# Designing a minibinder against PAI 1

The target is protease synthase and sporulation negative regulatory protein PAI 1, from Bacillota.

Target sequence: MDKVNIRECKYEDLIKVEKLQRKWANEDITYGFVPAKLSYLESKLGKYFLVAELDNNIIGFVYGTIHEAKNMSIIPNGQFYIEIDDIYILAESRKKGLGSILLDKILEVAKENGIEKSLVYSATKDMDNVIDFYKKHNYKTWYIQMFKD

Starting minibinder: MEEIIAELKKQDDLDEKDELARDLFADNGYEIFPVRQMVDADNGDPYLFVLVAKDGRVYFIRL

A model of the two together, with the target as the first chain:
């Protein structure tokens, strides 16, 4: 069995995370996705920026942001939640449960800090599968925007 | 709405702008669907995506 290590992203990992974002963009699976600038990724370092590492290679990442709810219909005012900003697994490493492991880990870190609520969003070109993925993790749909050519 | 947007544009720090946007829209009676930090597809610069609602109207705002 492959031993994947989930850990906090370090400053020295950011070049590798940016390379993954370039692969994500080249895959063309998400409307409007481009790699973030390194300074933006650096600003996200902390306990809610995790990488999946295999044999000293970064094969996935997730990062999120803690917010206090203010006049939102689905979370009472004053409660905190983590929003998952970006989550990605290398294509060749998918369908091995790594997406769930990354998501479970960042949610676990949030829970250790008293935060049990979470939001996600997606502009994926494969929405049915992404919805199925998050529903398996007990997310509910809040709103959807759809387009017609 | 224009006063809120003008105040937010004065803030150069994205995380501070994010928190200020949530405060200002909520304080002015807008329901917040999200405020999200996004990356501009043309130049890679971060911005805020803001989706709020008030009095039966929905507002999509980029900051």
């Amino acid at each position: 069995m492959d031993k994947v290590n989930i850990r906090e992203c370090k400053y020295e990992d950011l070049i590798k995370v940016e390379k993954l974002q370039r692969k994500w963009a080249n895959e063309d699976i998400t409307y409007g996705f481009v790699p973030a600038k390194l300074s933006y990724l650096e600003s996200k370092l902390g306990k809610y920026f995790l990488v999946a590492e295999l044999d000293n290679n970064i094969i996935g990442f997730v990062y999120g942001t803690i917010h206090e709810a203010k006049n939102m219909s689905i979370i009472p005012n004053g409660q905190f939640y983590i929003e998952i900003d970006d989550i990605y697994i290398l294509a060749e490493s998918r369908k091995k449960g790594l997406g769930s492991i990354l998501l479970d880990k960042i949610l676990e870190v949030a829970k250790e800090n008293g935060i049990e609520k979470s939001l996600v969003y997606s502009a994926t070109k494969d929405m049915d599968n992404v919805i199925d993925f998050y529903k398996k993790h007990n997310y509910k749909t809040w709103y959807i925007q759809m387009f017609k050519d | 709405m224009e006063e809120i947007i003008a105040e937010l544009k004065k803030q150069d720090d994205l995380d501070e702008k994010d928190e200020l946007a949530r405060d200002l829209f909520a304080d002015n009676g807008y329901e917040i669907f999200p405020v999200r930090q996004m990356v501009d597809a043309d130049n890679g610069d971060p911005y805020l995506f803001v989706l709020v609602a008030k009095d039966g109207r929905v507002y999509f705002i980029r900051l």

All the structures and binding effects here are computed, not measured, and only experiments could confirm them.

## R22T and D45Y

We begin with two charged binder residues. R22, in the second helix, lies against the target's H67 and hydrogen-bonds to H67 and Y81. D45, in the second strand, forms a salt bridge with the target's K37. They become threonine and tyrosine.

Predicted binding is reduced, and the starting design remains the incumbent, our best so far. The variant has no reliable pose. Threonine probably lacks arginine's reach, and tyrosine cannot form a salt bridge, so either substitution could be responsible.

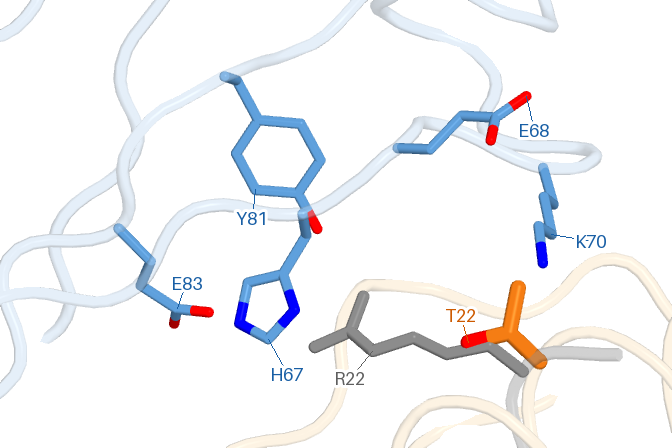
R22T, overlaid on the earlier pose near target H67, Y81 and E83, with the old side chain gray, the new one orange and target residues blue. These views use one predicted model apiece and draw its polar contacts as dashes; the text follows the consensus of the predictions, so the two can differ.

## P34A

The binder's P34 sits in the first strand, resting against the target's Y143. We change it to alanine.

Predicted affinity increases, and this design becomes the incumbent. Alanine only grazes Y143, and some packing elsewhere is lost, but the binder's F33 gains a backbone hydrogen bond to Y143 and its R22 gains a salt bridge with target E83. Proline restricts the backbone and lacks an amide hydrogen, so removing it may let the strand settle more comfortably.

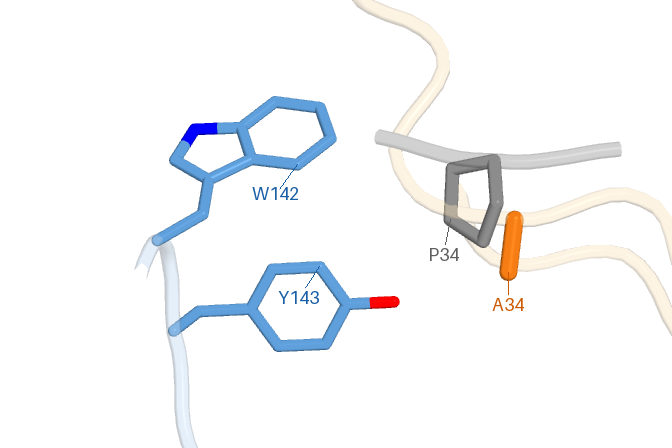
P34A beside target W142 and Y143.

## V35T

Next door, the binder's V35 makes no consistent contact with the target. Threonine keeps its branched shape while swapping a methyl group for a hydroxyl.

Predicted binding is much weaker, and no convincing pose emerges. The contacts don't explain this. Perhaps valine's compact, nonpolar side chain supports the binder's own fold.

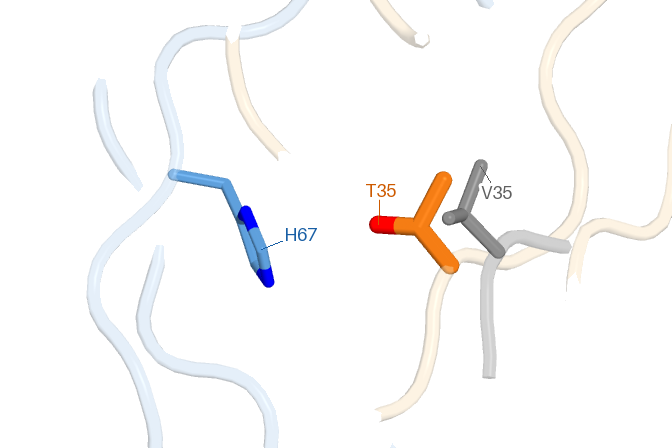
V35T with target H67.

## R22L and Y30P

The binder's R22 now engages target H67, Y81 and E83, while Y30, in the loop before the first strand, makes a backbone hydrogen bond to target N71. Leucine and proline take their places.

This design is a far poorer predicted binder, with no dependable placement on the target. Leucine can supply neither arginine's hydrogen bonds nor its charge, and proline may distort the loop. We cannot separate the two effects.

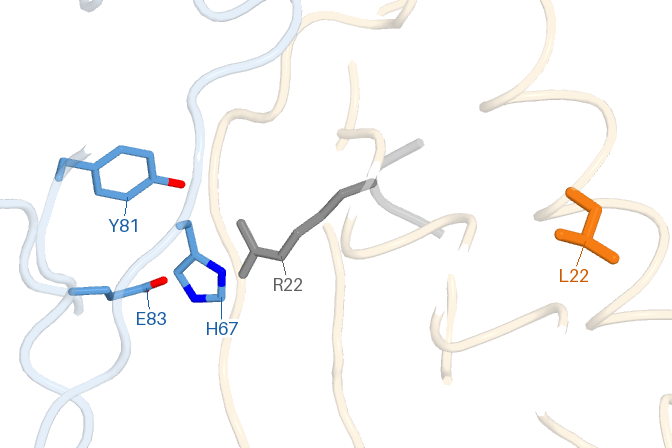
R22L, overlaid on the earlier pose near target H67, Y81 and E83.

## D18Y and E31Y

D18, in the binder's second helix, just brushes target H67. E31, in its first strand, lies against target S73, hydrogen-bonding to both side chain and backbone. Each becomes tyrosine.

The pair is expected to hurt binding, so we keep the incumbent. With the pose uncertain, we can only suggest that the rings are too bulky, or that removing two negative charges is costly.

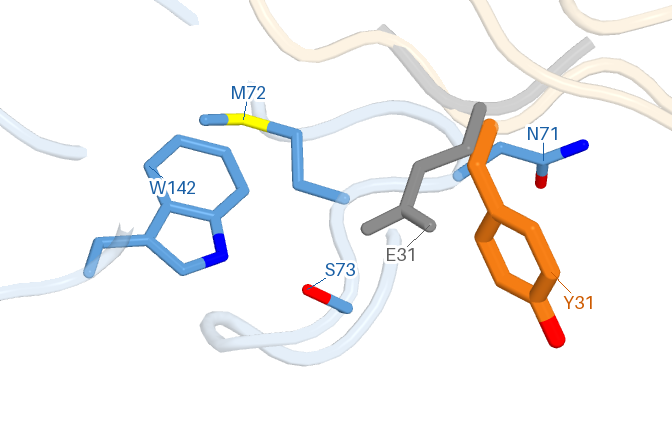
E31Y near target N71, M72, S73 and W142.

## E31Q and G44R

Here the binder's E31, with its hydrogen bonds to target S73, becomes glutamine. G44, which sits in the second strand and scarcely meets target K37, becomes arginine.

Predicted binding is improved, and both substitutions carry forward. Q31 only skims target N71 and S73. R44, however, forms a salt bridge with target E18, hydrogen-bonds to the backbone of P35 and A36, and lies along K37, despite coming close to the target's own positively charged R22. The neighbouring binder D45 also regains its salt bridge with K37. Arginine looks like the main contributor, although this design does not isolate it.

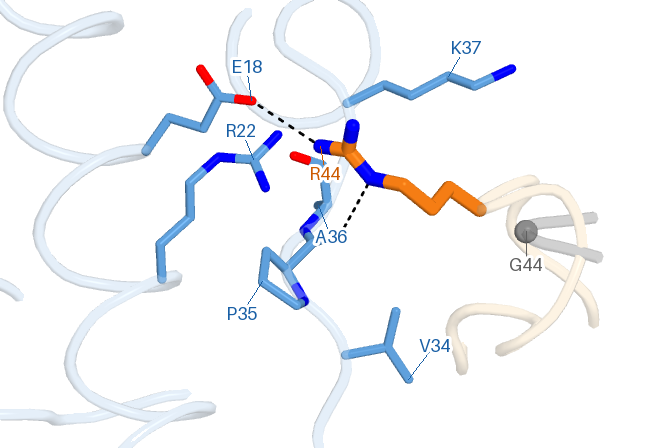
G44R among target E18, R22, V34, P35, A36 and K37.

## R22W and V35Y

Now we put tryptophan at the binder's R22, the partner of target H67, Y81 and E83. We also put tyrosine at its V35, which lightly touches E83.

Predicted affinity decreases sharply, and the complex cannot be modelled with confidence. Tryptophan gives up the salt bridge, while tyrosine may crowd a site suited to a small nonpolar residue. Either could account for the loss.

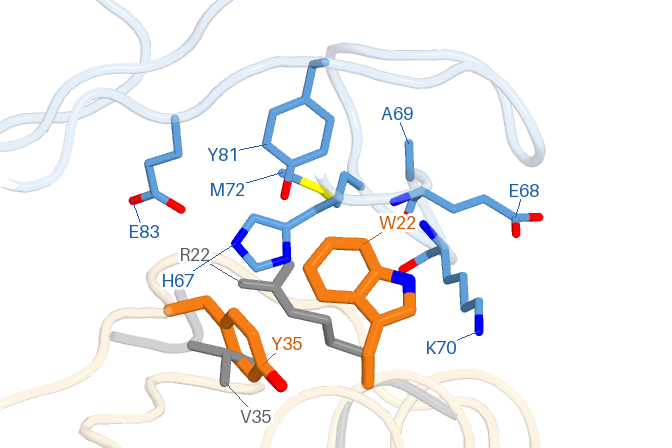
R22W and V35Y, overlaid on the earlier pose near target H67, K70, M72, Y81 and E83.

## R36Y

In the incumbent, R36 of the binder's first strand leans on target Y121. We replace it with tyrosine.

Predicted binding is weaker. The ring makes only glancing contact with target E83 and D86. The binder's F33 and A34 pick up contacts with Y121, but its Q37 loses a hydrogen bond to target Y40. A flexible, positive side chain probably suits this acidic neighbourhood better.

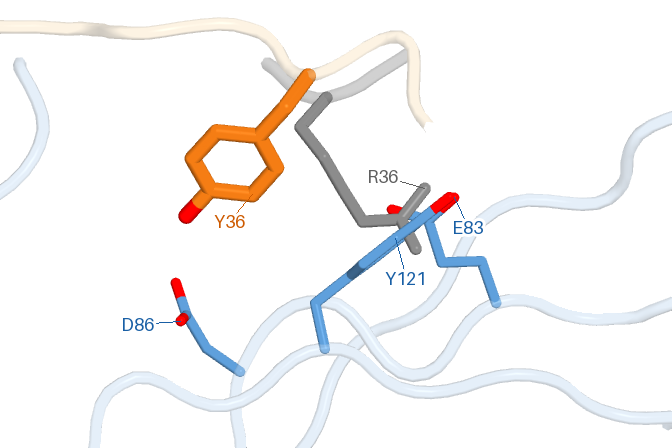
R36Y near target E83, D86 and Y121.

## L14K

L14, in the binder's second helix, sits against the ring of target Y40. This design makes it lysine.

The result is a poorer predicted binder. K14 finds no lasting partner on the target, and the hydrogen bond from binder Q37 to Y40 disappears. A charged side chain seems ill suited to this spot beside an aromatic ring.

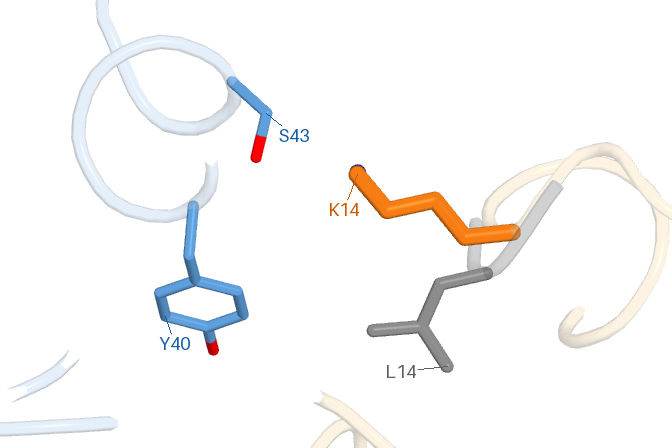
L14K near target Y40 and S43.

## R22Y and F33K

The binder's F33 nestles against target W142 and Y143 and makes a backbone hydrogen bond to Y143. It becomes lysine, while binder R22, which holds target H67, Y81 and E83, becomes tyrosine.

Predicted binding is greatly reduced, with no trustworthy pose. The likely costs are lost aromatic packing and a lost salt bridge. Every replacement of binder R22 has fared badly, though always alongside another substitution.

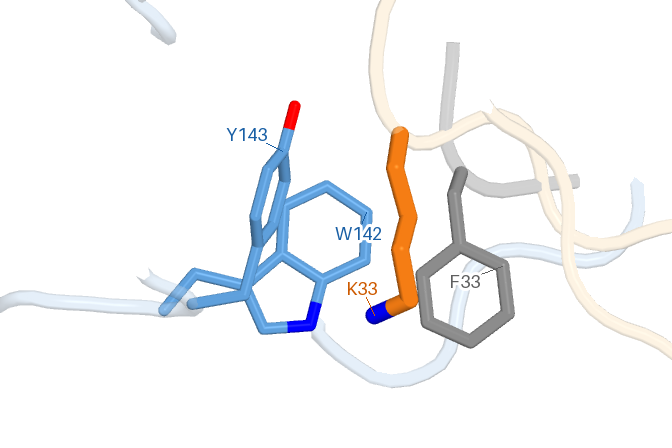
F33K beside target W142 and Y143.

## L14Q and Q31D

The binder's L14, against target Y40, becomes glutamine. Its Q31, in light contact with target N71 and S73, becomes aspartate.

Predicted affinity decreases. Q14 makes no steady contact, and D31 only grazes N71. The result fits a preference for nonpolar residues at position 14, but aspartate, which is generally a poor strand former, may share the blame.

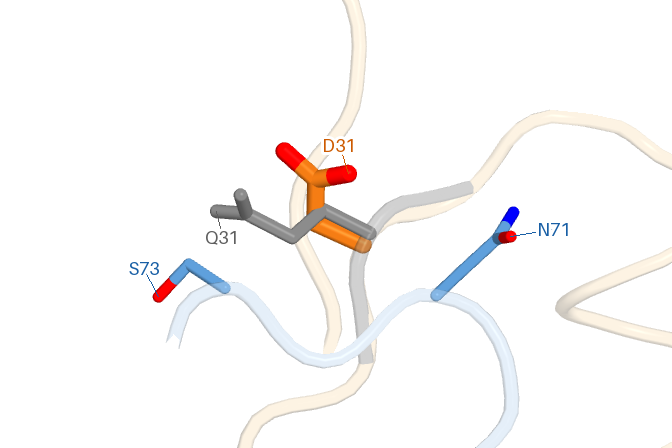
Q31D near target N71 and S73.

## E19R and A41D

E19, in the binder's second helix, has no regular target partner, and A41, in a binder loop, just reaches target V34. We substitute arginine and aspartate, respectively.

These substitutions are expected to hurt binding. R19 still finds no partner, D41 presses against V34, and the binder's D23 stops packing against target K70. Placing a charge against a nonpolar valine may be unfavorable, though the charge reversal at position 19 could matter too.

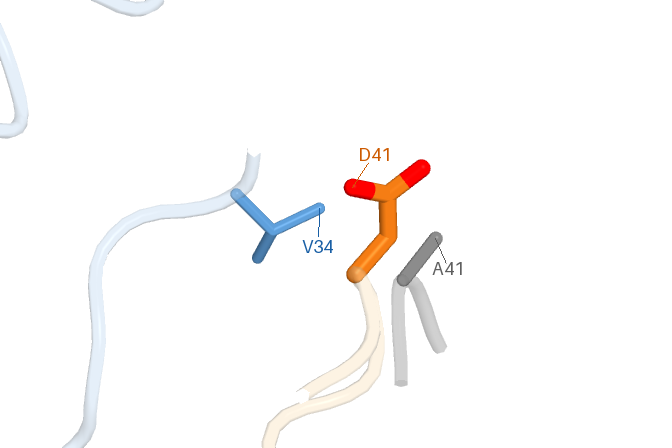
A41D beside target V34.

## R44M and F60I

The binder's R44 pairs with target E18 and contacts P35, A36 and K37. F60, in its third strand, hardly touches target Q145. They become methionine and isoleucine.

Predicted binding is reduced. I60 remains marginal to the interface, while M44 rests on target V34, without arginine's salt bridge or hydrogen bonds. This supports a role for arginine's charged tip, although F60I might also disturb the fold.

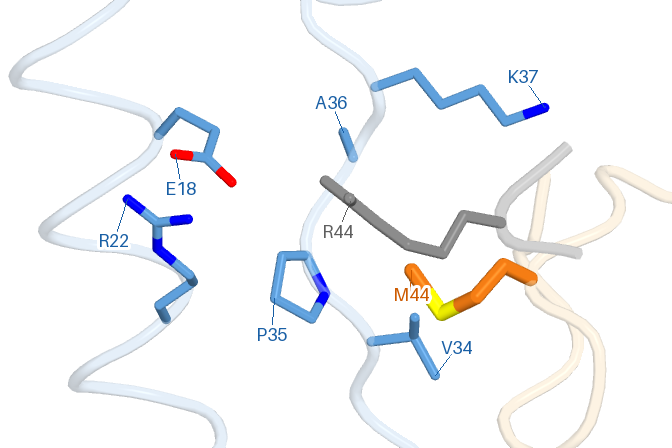
R44M among target E18, R22, V34, P35, A36 and K37.

## L14M and I32A

We try methionine at the binder's L14, against target Y40, and alanine at I32, a first-strand residue whose backbone hydrogen-bonds to the backbone of target N71.

Predicted binding is essentially unchanged, and the incumbent stays. M14 has no persistent target contact, while A32 keeps the backbone bond. Unless the two effects cancel, position 32 needs little side chain, and position 14 tolerates a nonpolar residue even without steady contact.

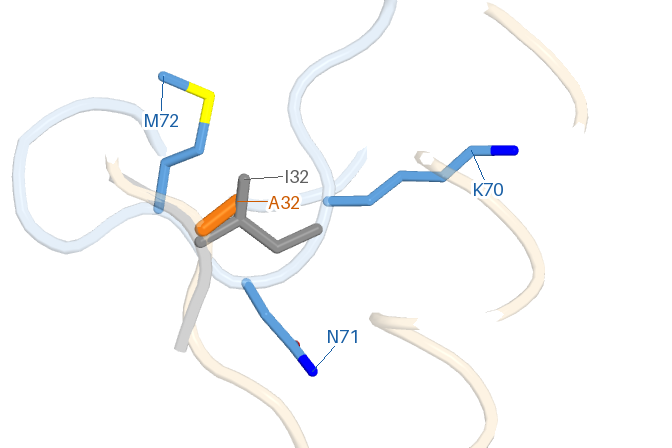
I32A alongside target K70, N71 and M72.

## I32T and V39M

The binder's I32, backbone-bonded to target N71, now becomes threonine. V39, further along the same strand and touching target V34 and A36, becomes methionine.

Predicted binding is stronger, and this design takes over as the incumbent. T32 preserves the backbone bond. M39 keeps both of valine's contacts and also reaches target Y40. The longer side chain plausibly fills this nonpolar patch better, though threonine may contribute as well.

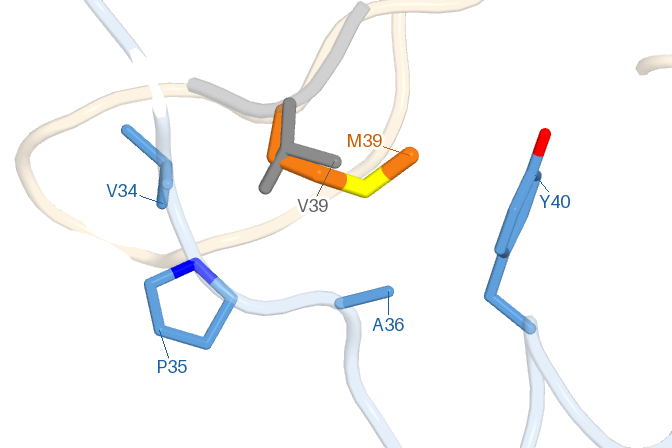
V39M near target V34, P35, A36 and Y40.

## L14I

The binder's L14, still lying against target Y40, is exchanged for its isomer, isoleucine.

Predicted affinity increases, and we keep the substitution. I14 touches Y40 only lightly, so tighter packing there does not explain the gain. Elsewhere, binder R36 gains a salt bridge with target D86, which may reflect a subtle shift in how the binder sits.

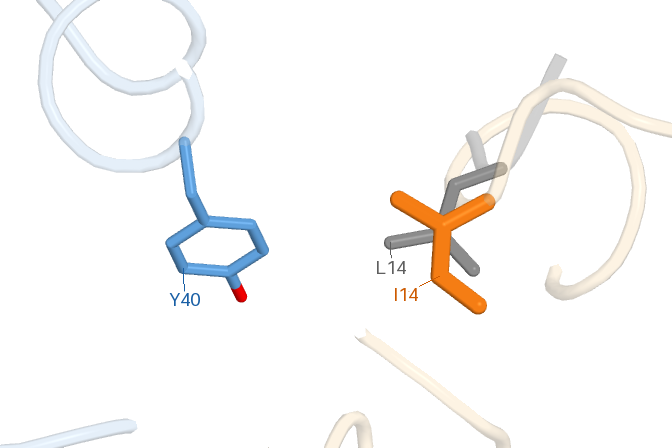
L14I beside target Y40.

## What this target wants from a binder

The best design overall carries L14I, E31Q, I32T, P34A, V39M and G44R. It is a far better predicted binder than the starting design, and its interface is modelled with confidence.

Final sequence: MEEIIAELKKQDDIDEKDELARDLFADNGYQTFAVRQMMDADNRDPYLFVLVAKDGRVYFIRL

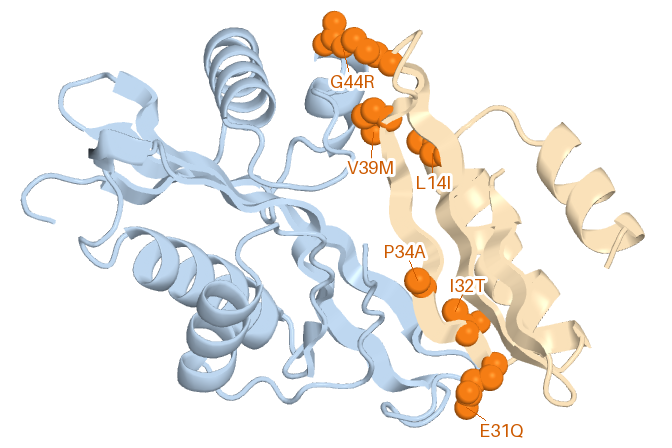
The final complex, with the target pale blue, the binder pale orange and the side chains that differ from the start as orange spheres.

The predictions favor arginines that reach the target's acidic residues. Binder R22 engages E83 along with H67 and Y81, R36 pairs with D86 while resting on Y121, and R44 reaches E18 and the backbone of P35 and A36. In return, the binder's D15, D23 and D45 meet the target's K44, K70 and K37, respectively.

They also favor a first strand that can make backbone hydrogen bonds, from position 32 to target N71 and from position 33 to target Y143, with alanine preferred over proline at 34. The nonpolar contacts come chiefly from binder F33 against target W142 and Y143, and from M39 against target V34, A36 and Y40. Binder Q37 adds hydrogen bonds to target Y40 and K44. Position 14 does best with a nonpolar side chain, particularly isoleucine.

The predictions argue against lysine at binder position 14, tyrosine at 36 and replacing V35, which matters despite having little target contact. With less certainty, because the substitutions came in pairs, they also argue against giving up the binder's R22, F33 or R44, or placing a negative charge against target V34.